# An antibody Fv against the Fe-S assembly protein IscX

The target was the Fe-S assembly protein IscX from Actinomycetes.

Target sequence (residues cited without a prefix): MRWTDIQQIAARLAAKHPDRAPLSVEFPEVRDLVIGLEGFSDDPARYNVRILESIQLAWSDRRNGSDASNGSGGKD

Starting Fv (heavy chain H: and light chain L:, each numbered sequentially): VH: QVQLQQWGAGLLKPSETLSLTCAVYGGSFTGYYWSWIRQPPGKGLEWIGEIRHRGITTYNPSLKSRVTMSVDTSKNQFSLKVSSVTAADTAVYFCARTDIFQEALDVWGKGTTVTVSS VL: QSVLTQPPSASGTPGQRVSISCSGSSSNIEGKRVWWYQQLPGTAPKLLIFDNDRRPSGVPDRFSGSKSGTSASLAISGLRSEDEADYYCAASGYSLYIVVFGTGTKVTVL

Computed backbone of the complex, before any changes:
């Protein structure tokens, strides 16, 4: 699982951290949580702010996914 | 192959609002971010801003008070508005795709010349 | 706002190596990644280098980037007449979402 696997990472974060509020998790912690996922196999340094934001937002969508489509579309 | 086509009014008077649109062909609209860049005659490039998923925007601080960007995902289009234009806004305006992973402007439109009369 | 300074011009004859520097105004670019763009006369810019030294597909390997803790450099080896263009570095601003372009370098092939 690599940094480019945004939806897979978000699903794993939602499953592993069901009690976290994703939009309250700061980007350095988002990075560290992703690196700590079982099966993460990318260079830990190959993140950037746009990747971390995309993961955070996708993670947030999956927490709220029972109220909307399963993350294939945005809210709104 | 992804192509960006852009259009909008090319001649404005001071105090008018600049409005440009960029359409995306031959590629995915989702999964990328969308940017505007301008270049005054004979000068360098100035990044204006980017619009990300869900309409989240980041603007160049020097322009932030006058700039609005938007997306229309149903048409695969994104737009720029610059209010209260002056002669200093005379430039070629480019739309571009931002690749999330490279963080780079990897596909560019051909540019639209905008002239603000004095 | 940060300013990325480049020499205004550089020149060489066909086959030569030309280098273009890019440096920050108030501090080095040590914590930042650098991009390079080529702009041929009358055209839109084109991505040449991302992440300091990586080439996108289709960019010839005679274009190379490097970065030290204090500056970045674009090198053009085996200079050709079609390399005559303006070259811009870019990096993030005070926010990692913001893009700052360098002042630009006109490369002339003699």

Every structure and binding outcome described here came from computational prediction, not from measurement.

## The heavy chain around Arg50

In round 1, looking at H:E50A with H:F101S, the predicted binding verdict was strongly unfavorable. In the starting design, H:Glu50 formed a salt bridge with the target's Arg50, while H:Phe101 lay against Thr4, Ile6 and Ile51. The variant could not be placed reliably on the target. Losing either the charge pair or the nonpolar contact could have been responsible.

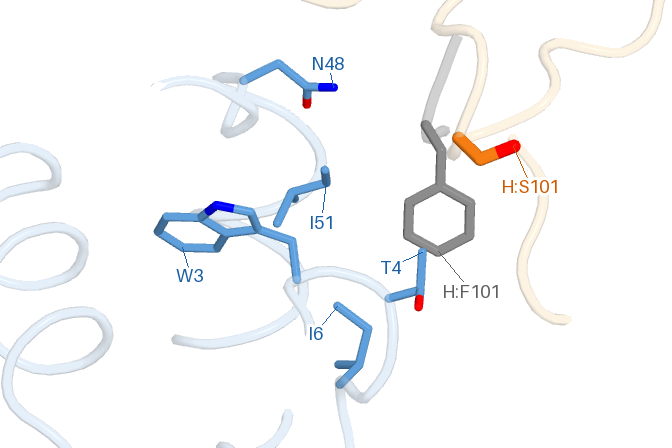
H:F101S laid onto the parent pose near Thr4, Ile6 and Ile51, with the old side chain gray, the new one orange and target residues blue. In every panel, a dashed line is a polar contact in that particular model; only those that persist from model to model count as bonds in the text.

Under the H:E103R variant of round 2, interaction with the target was predicted to be disfavored. H:Glu103 had touched Asn48 and paired with Arg50. No dependable pose emerged, but reversing the charge presumably replaced attraction to Arg50 with repulsion.

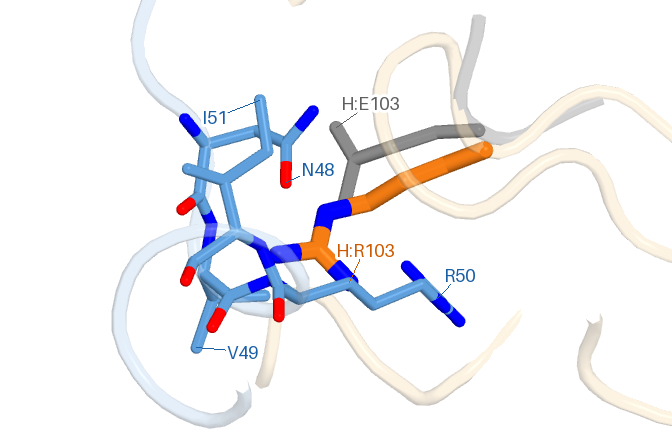
H:E103R laid onto the parent pose beside Asn48 and Arg50.

Applied to the parent sequence in round 3, H:I100W with L:Y97Q was predicted to disfavor binding. H:Ile100 had rested on Arg50, and L:Tyr97 on Val49, Arg50 and Glu53. The variant's placement was uncertain. Tryptophan may have been too bulky, or glutamine a poor substitute for an aromatic ring.

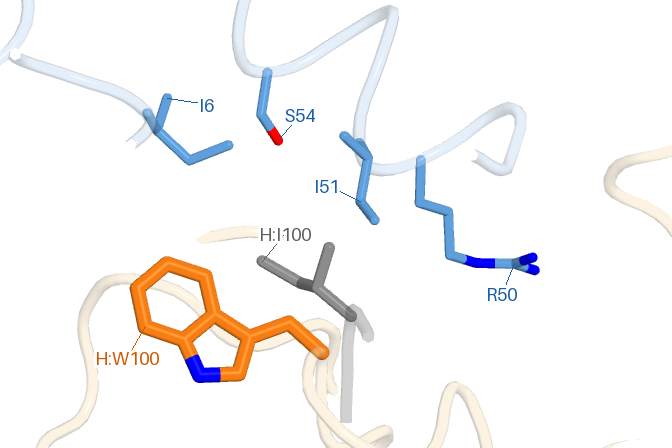
H:I100W superimposed on the parent pose among Ile6, Arg50, Ile51 and Ser54.

## The helix from Val49 to Asp61

For H:R54N in round 4, the computed binding verdict was unfavorable. H:Arg54 had formed a salt bridge with Asp61. The variant had no well-defined pose, and the short, neutral asparagine probably could not replace that charge pair.

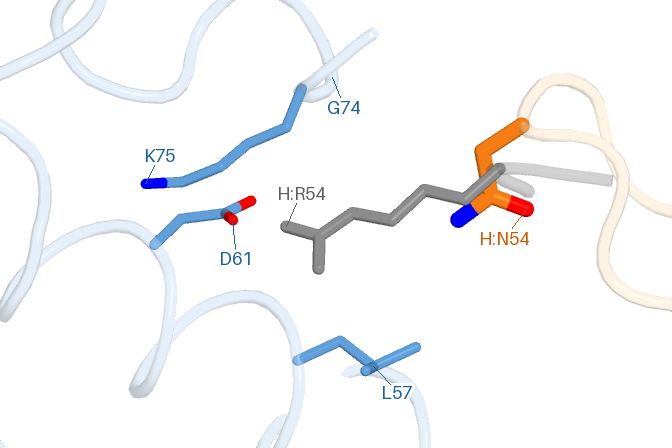
H:R54N laid onto the parent pose near Leu57 and Asp61.

Under L:Y97F in round 5, interaction was predicted to be strongly favored, and the variant became the parent sequence. L:Phe97 kept the contacts with Val49, Arg50 and Glu53 and the backbone hydrogen bond to Arg50. It gave up the hydroxyl's bond to Glu53 and also touched Phe27. A partly buried hydroxyl can cost more in lost hydration than its hydrogen bond repays, which may have been the case here.

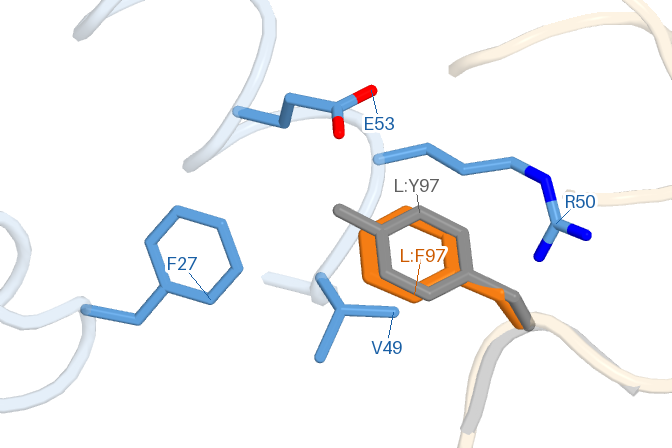
L:Y97F among Phe27, Val49, Arg50 and Glu53.

Applied to this new parent in round 6, H:Y33E was predicted to disfavor binding strongly. H:Tyr33 had leaned on Arg50 and hydrogen-bonded to Ser54. No reliable pose was obtained, so the contacts did not explain why an acid near Arg50 fared so poorly in this sequence.

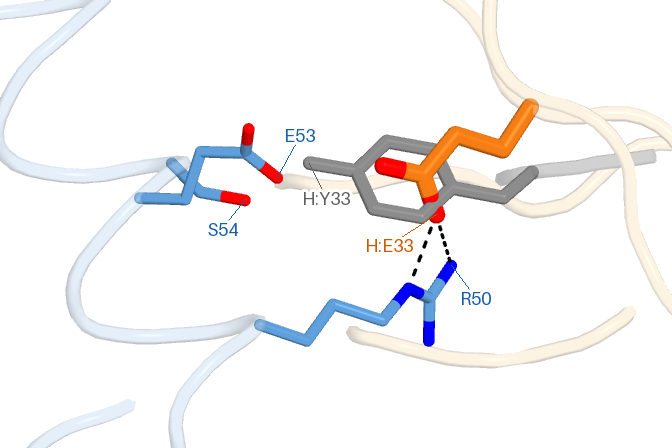
H:Y33E with Arg50, Glu53 and Ser54.

Looking at H:I100E in round 7, the predicted verdict was strongly unfavorable. In the parent, H:Ile100 sat against Arg50 and Ile51 and made a backbone hydrogen bond to Asn48. The variant found no convincing pose, possibly because a carboxylate was costly to bury beside Ile51.

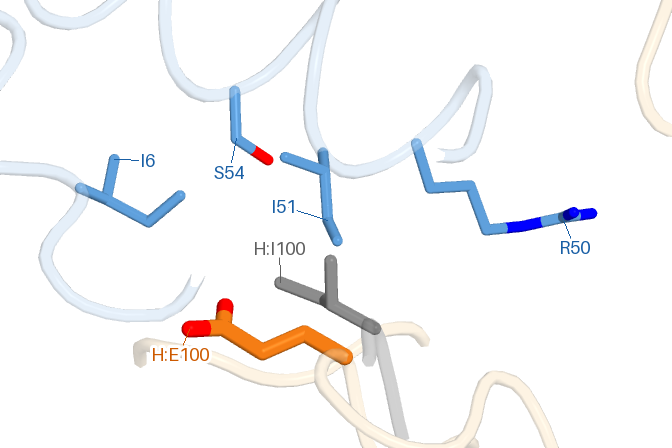
H:I100E laid onto the parent pose near Ile6, Arg50 and Ile51.

With H:Q102T and L:L96E in round 8, interaction was predicted to be favored, and both substitutions were carried forward. Neither glutamine nor threonine at H:102 made a lasting target contact, and L:Glu96 touched Val49 as the leucine had. The contacts neither explained the gain nor showed which substitution supplied it.

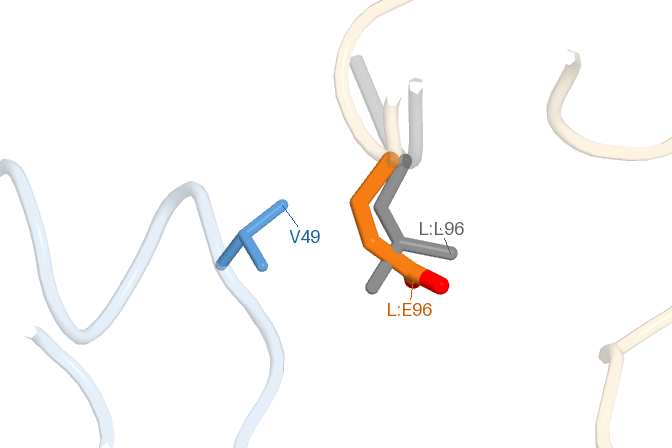
L:L96E beside Val49.

Applied to the parent sequence in round 9, H:Y33K strongly disfavored modelled binding. It removed the tyrosine that met Arg50 and Ser54, and the complex became uncertain. A positive charge so near Arg50 was plausibly repelled.

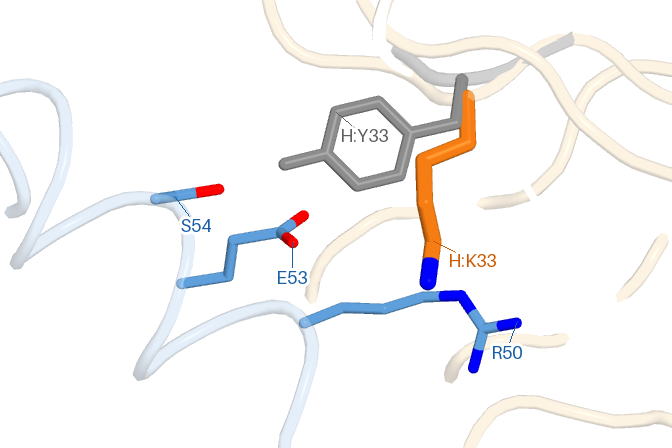
H:Y33K superimposed on the parent pose near Arg50, Glu53 and Ser54.

## The Ala45 to Asn48 loop and the Ile6 patch

For H:R52S with L:R33T in round 10, the computed verdict was strongly unfavorable. H:Arg52 had formed a salt bridge with Glu53, and L:Arg33 had hydrogen-bonded to the backbone of Ala45 and Tyr47. The variant could not be positioned with confidence. Both replacements were uncharged and probably too short to reach those partners, though their separate costs remained unknown.

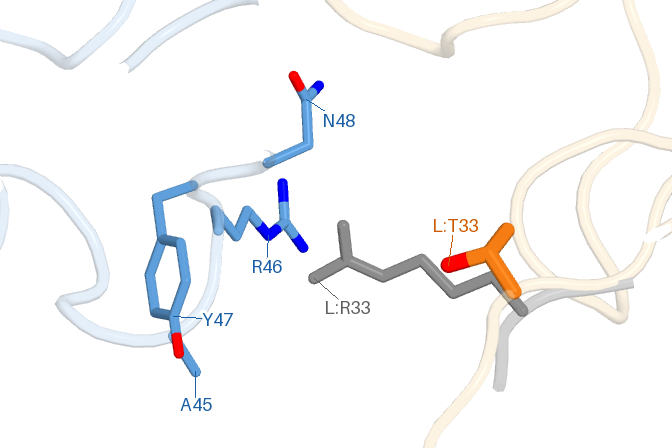
L:R33T laid onto the parent pose beside Ala45, Arg46, Tyr47 and Asn48.

Under H:F101L in round 11, interaction was predicted to be disfavored. Leucine kept the contact with Thr4 and the backbone hydrogen bond to Asn48, but no longer reached Ile6 or Ile51. Nonpolar character alone was apparently insufficient at this CDR-H3 position, where the broad ring had spanned the patch.

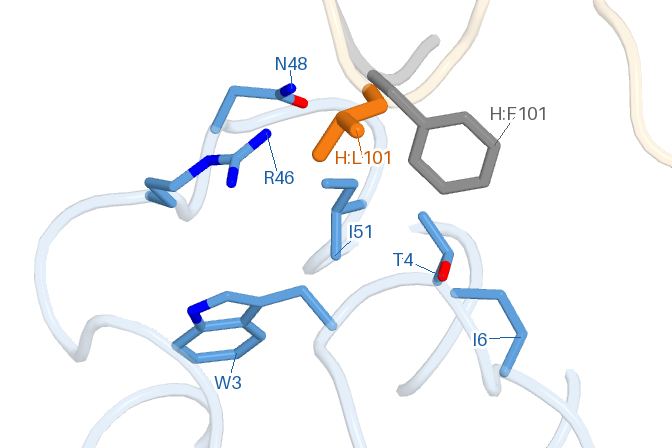
H:F101L among Thr4, Ile6, Asn48 and Ile51.

Applied together in round 12, H:R54T and H:F101L were predicted to disfavor binding. Threonine lost the arginine's contacts with Leu57 and Asp61, and leucine again missed Ile6 and Ile51. The pose shifted: H:Tyr33 gained hydrogen bonds to Glu53 and the Arg50 backbone, H:Ile100 reached Ile6, and L:Arg33 released Ala45. The new contacts evidently did not make up for the losses.

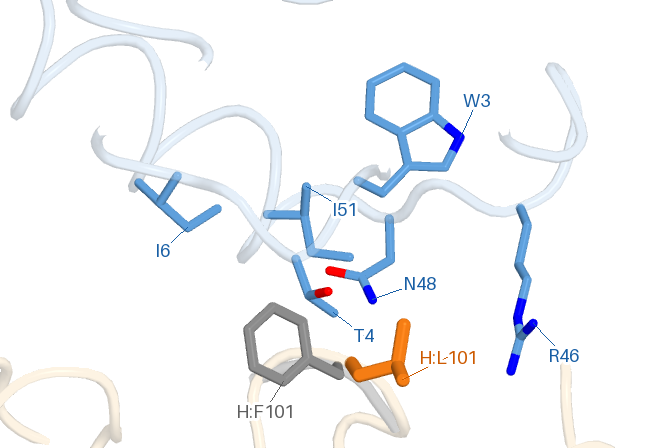
H:F101L in the double variant, near Thr4, Ile6, Asn48 and Ile51.

## The surface around Glu53 and Ser54

Looking at the reversion L:F97Y in round 13, the predicted verdict was unfavorable. Tyrosine regained its hydrogen bond to Glu53, and H:Tyr33 also bonded to that residue. Because the ring still touched Phe27, that contact alone could not explain the advantage of phenylalanine. A penalty for burying the hydroxyl remained a plausible reading.

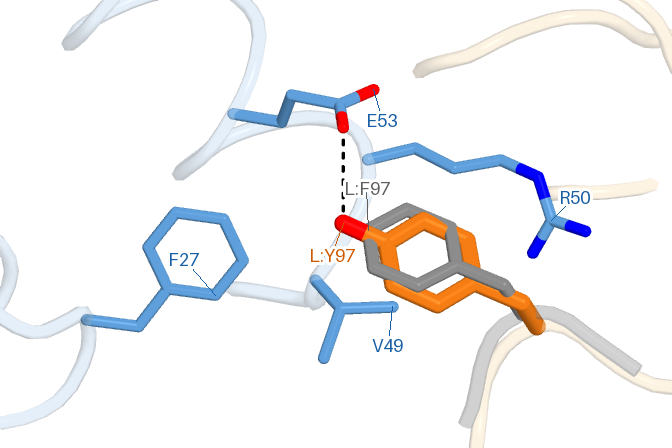
L:F97Y among Phe27, Val49, Arg50 and Glu53.

Under H:R54K in round 14, predicted interaction was essentially unaffected, and the parent kept its arginine. Lysine preserved the salt bridge to Asp61 while losing contact with Leu57. Set beside the asparagine result, this suggested that positive charge mattered more than packing here.

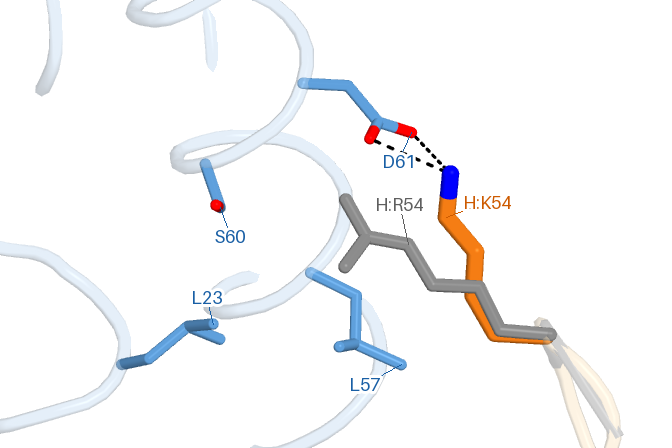
H:R54K near Leu57, Ser60 and Asp61.

Applied to the parent sequence in round 15, H:Y33E with H:H53Q was predicted to favor binding, and both were retained. H:Glu33 stayed against Arg50 and formed a salt bridge with it, despite lying near the like charge of Glu53. Where histidine had only touched Ser54, H:Gln53 hydrogen-bonded to it and reached Leu57. H:Thr98 also came against Arg50.

Glutamine may have replaced the Ser54 bond lost with the tyrosine, which would explain the contrast with round 6. However, H:H53Q was never tested alone, and the parent had also acquired the round 8 substitutions in the meantime.

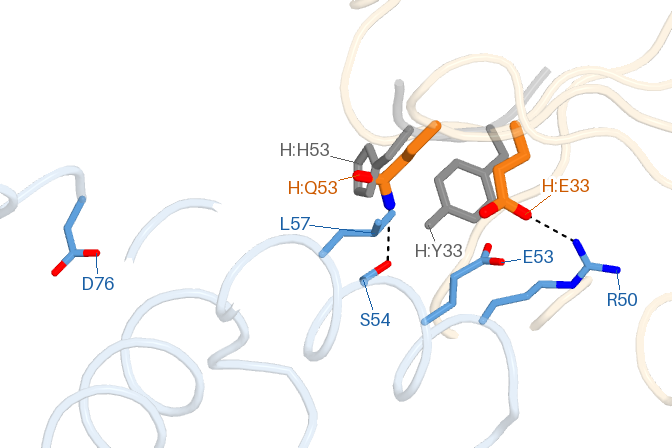
H:Y33E and H:H53Q with Arg50, Glu53, Ser54 and Leu57.

For H:E33Y with H:F101I in round 16, the computed verdict was strongly unfavorable. Tyrosine recovered its bond to Ser54, but Arg50 lost its salt bridge from this position and its contact with H:Thr98. Isoleucine, like leucine, kept Thr4 and Asn48 but fell short of Ile6 and Ile51. Both substitutions may have contributed.

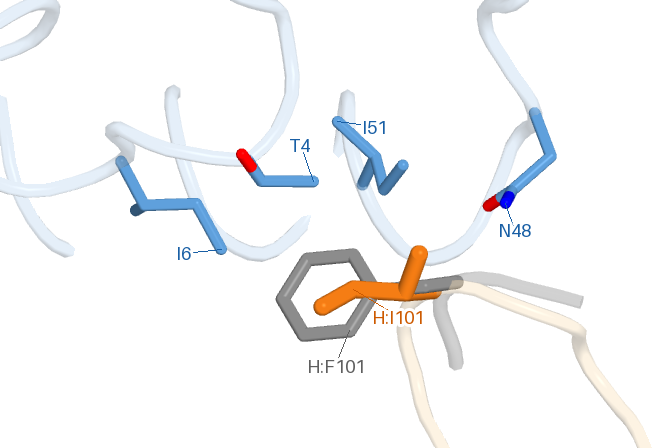
H:F101I among Thr4, Ile6, Asn48 and Ile51.

Under L:R33D with L:F97Y in round 17, interaction was predicted to be disfavored. Aspartate made no stable contact where arginine had held the backbone of Ala45 and Tyr47. Tyrosine bonded to Glu53 but lost Phe27. Since L:F97Y had been unfavorable alone, the cost of the aspartate was unclear.

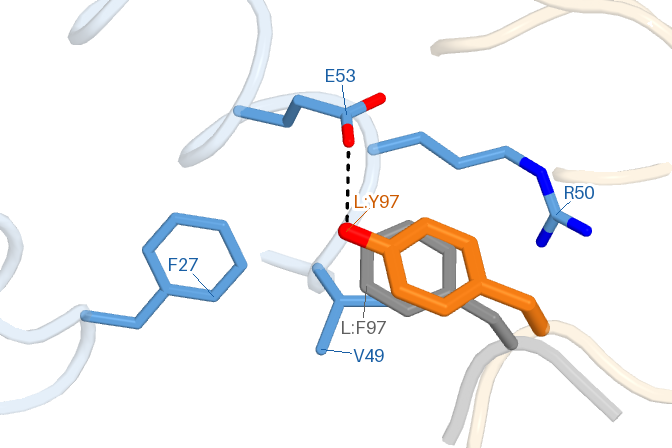
L:F97Y in the double variant, with Phe27, Val49, Arg50 and Glu53.

## The interface as a whole

The best design was that of round 15, which carried H:Y33E, H:H53Q, H:Q102T, L:L96E and L:Y97F. Its interface was modelled with confidence, and its predicted binding was far better than that of the starting Fv.

Final Fv: VH: QVQLQQWGAGLLKPSETLSLTCAVYGGSFTGYEWSWIRQPPGKGLEWIGEIRQRGITTYNPSLKSRVTMSVDTSKNQFSLKVSSVTAADTAVYFCARTDIFTEALDVWGKGTTVTVSS VL: QSVLTQPPSASGTPGQRVSISCSGSSSNIEGKRVWWYQQLPGTAPKLLIFDNDRRPSGVPDRFSGSKSGTSASLAISGLRSEDEADYYCAASGYSEFIVVFGTGTKVTVL

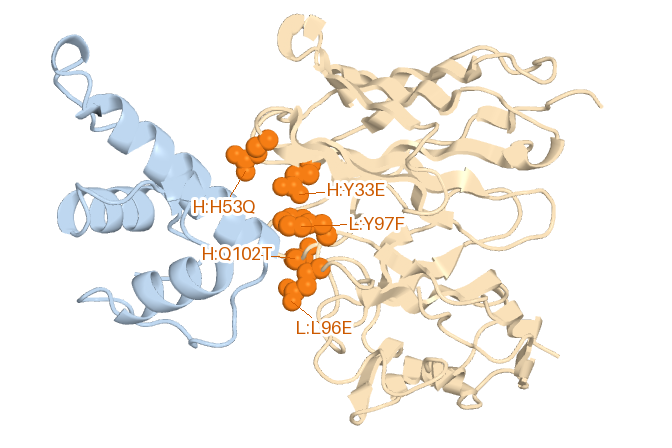
The whole final complex, with IscX pale blue, the Fv pale orange and the side chains that differ from the start as orange spheres.

The predictions favored a binder that surrounded Arg50 with acids at H:50, H:103 and H:33, although glutamate at H:33 was favored only in a sequence with H:Gln53 bonding to Ser54. They favored a long, positive side chain at H:54, either arginine or lysine, facing Asp61. Arginines at H:52 for Glu53 and at L:33 for the loop backbone also appeared useful, on the evidence of paired substitutions.

At the nonpolar contacts, the predictions preferred phenylalanine at H:101 across Ile6 and Ile51, isoleucine at H:100, and phenylalanine at L:97 beside Phe27 and Val49. They weighed against positive charge at H:33 or H:103, an acid at H:100, smaller side chains at H:101, and a hydroxyl on the L:97 ring, even though it added a hydrogen bond.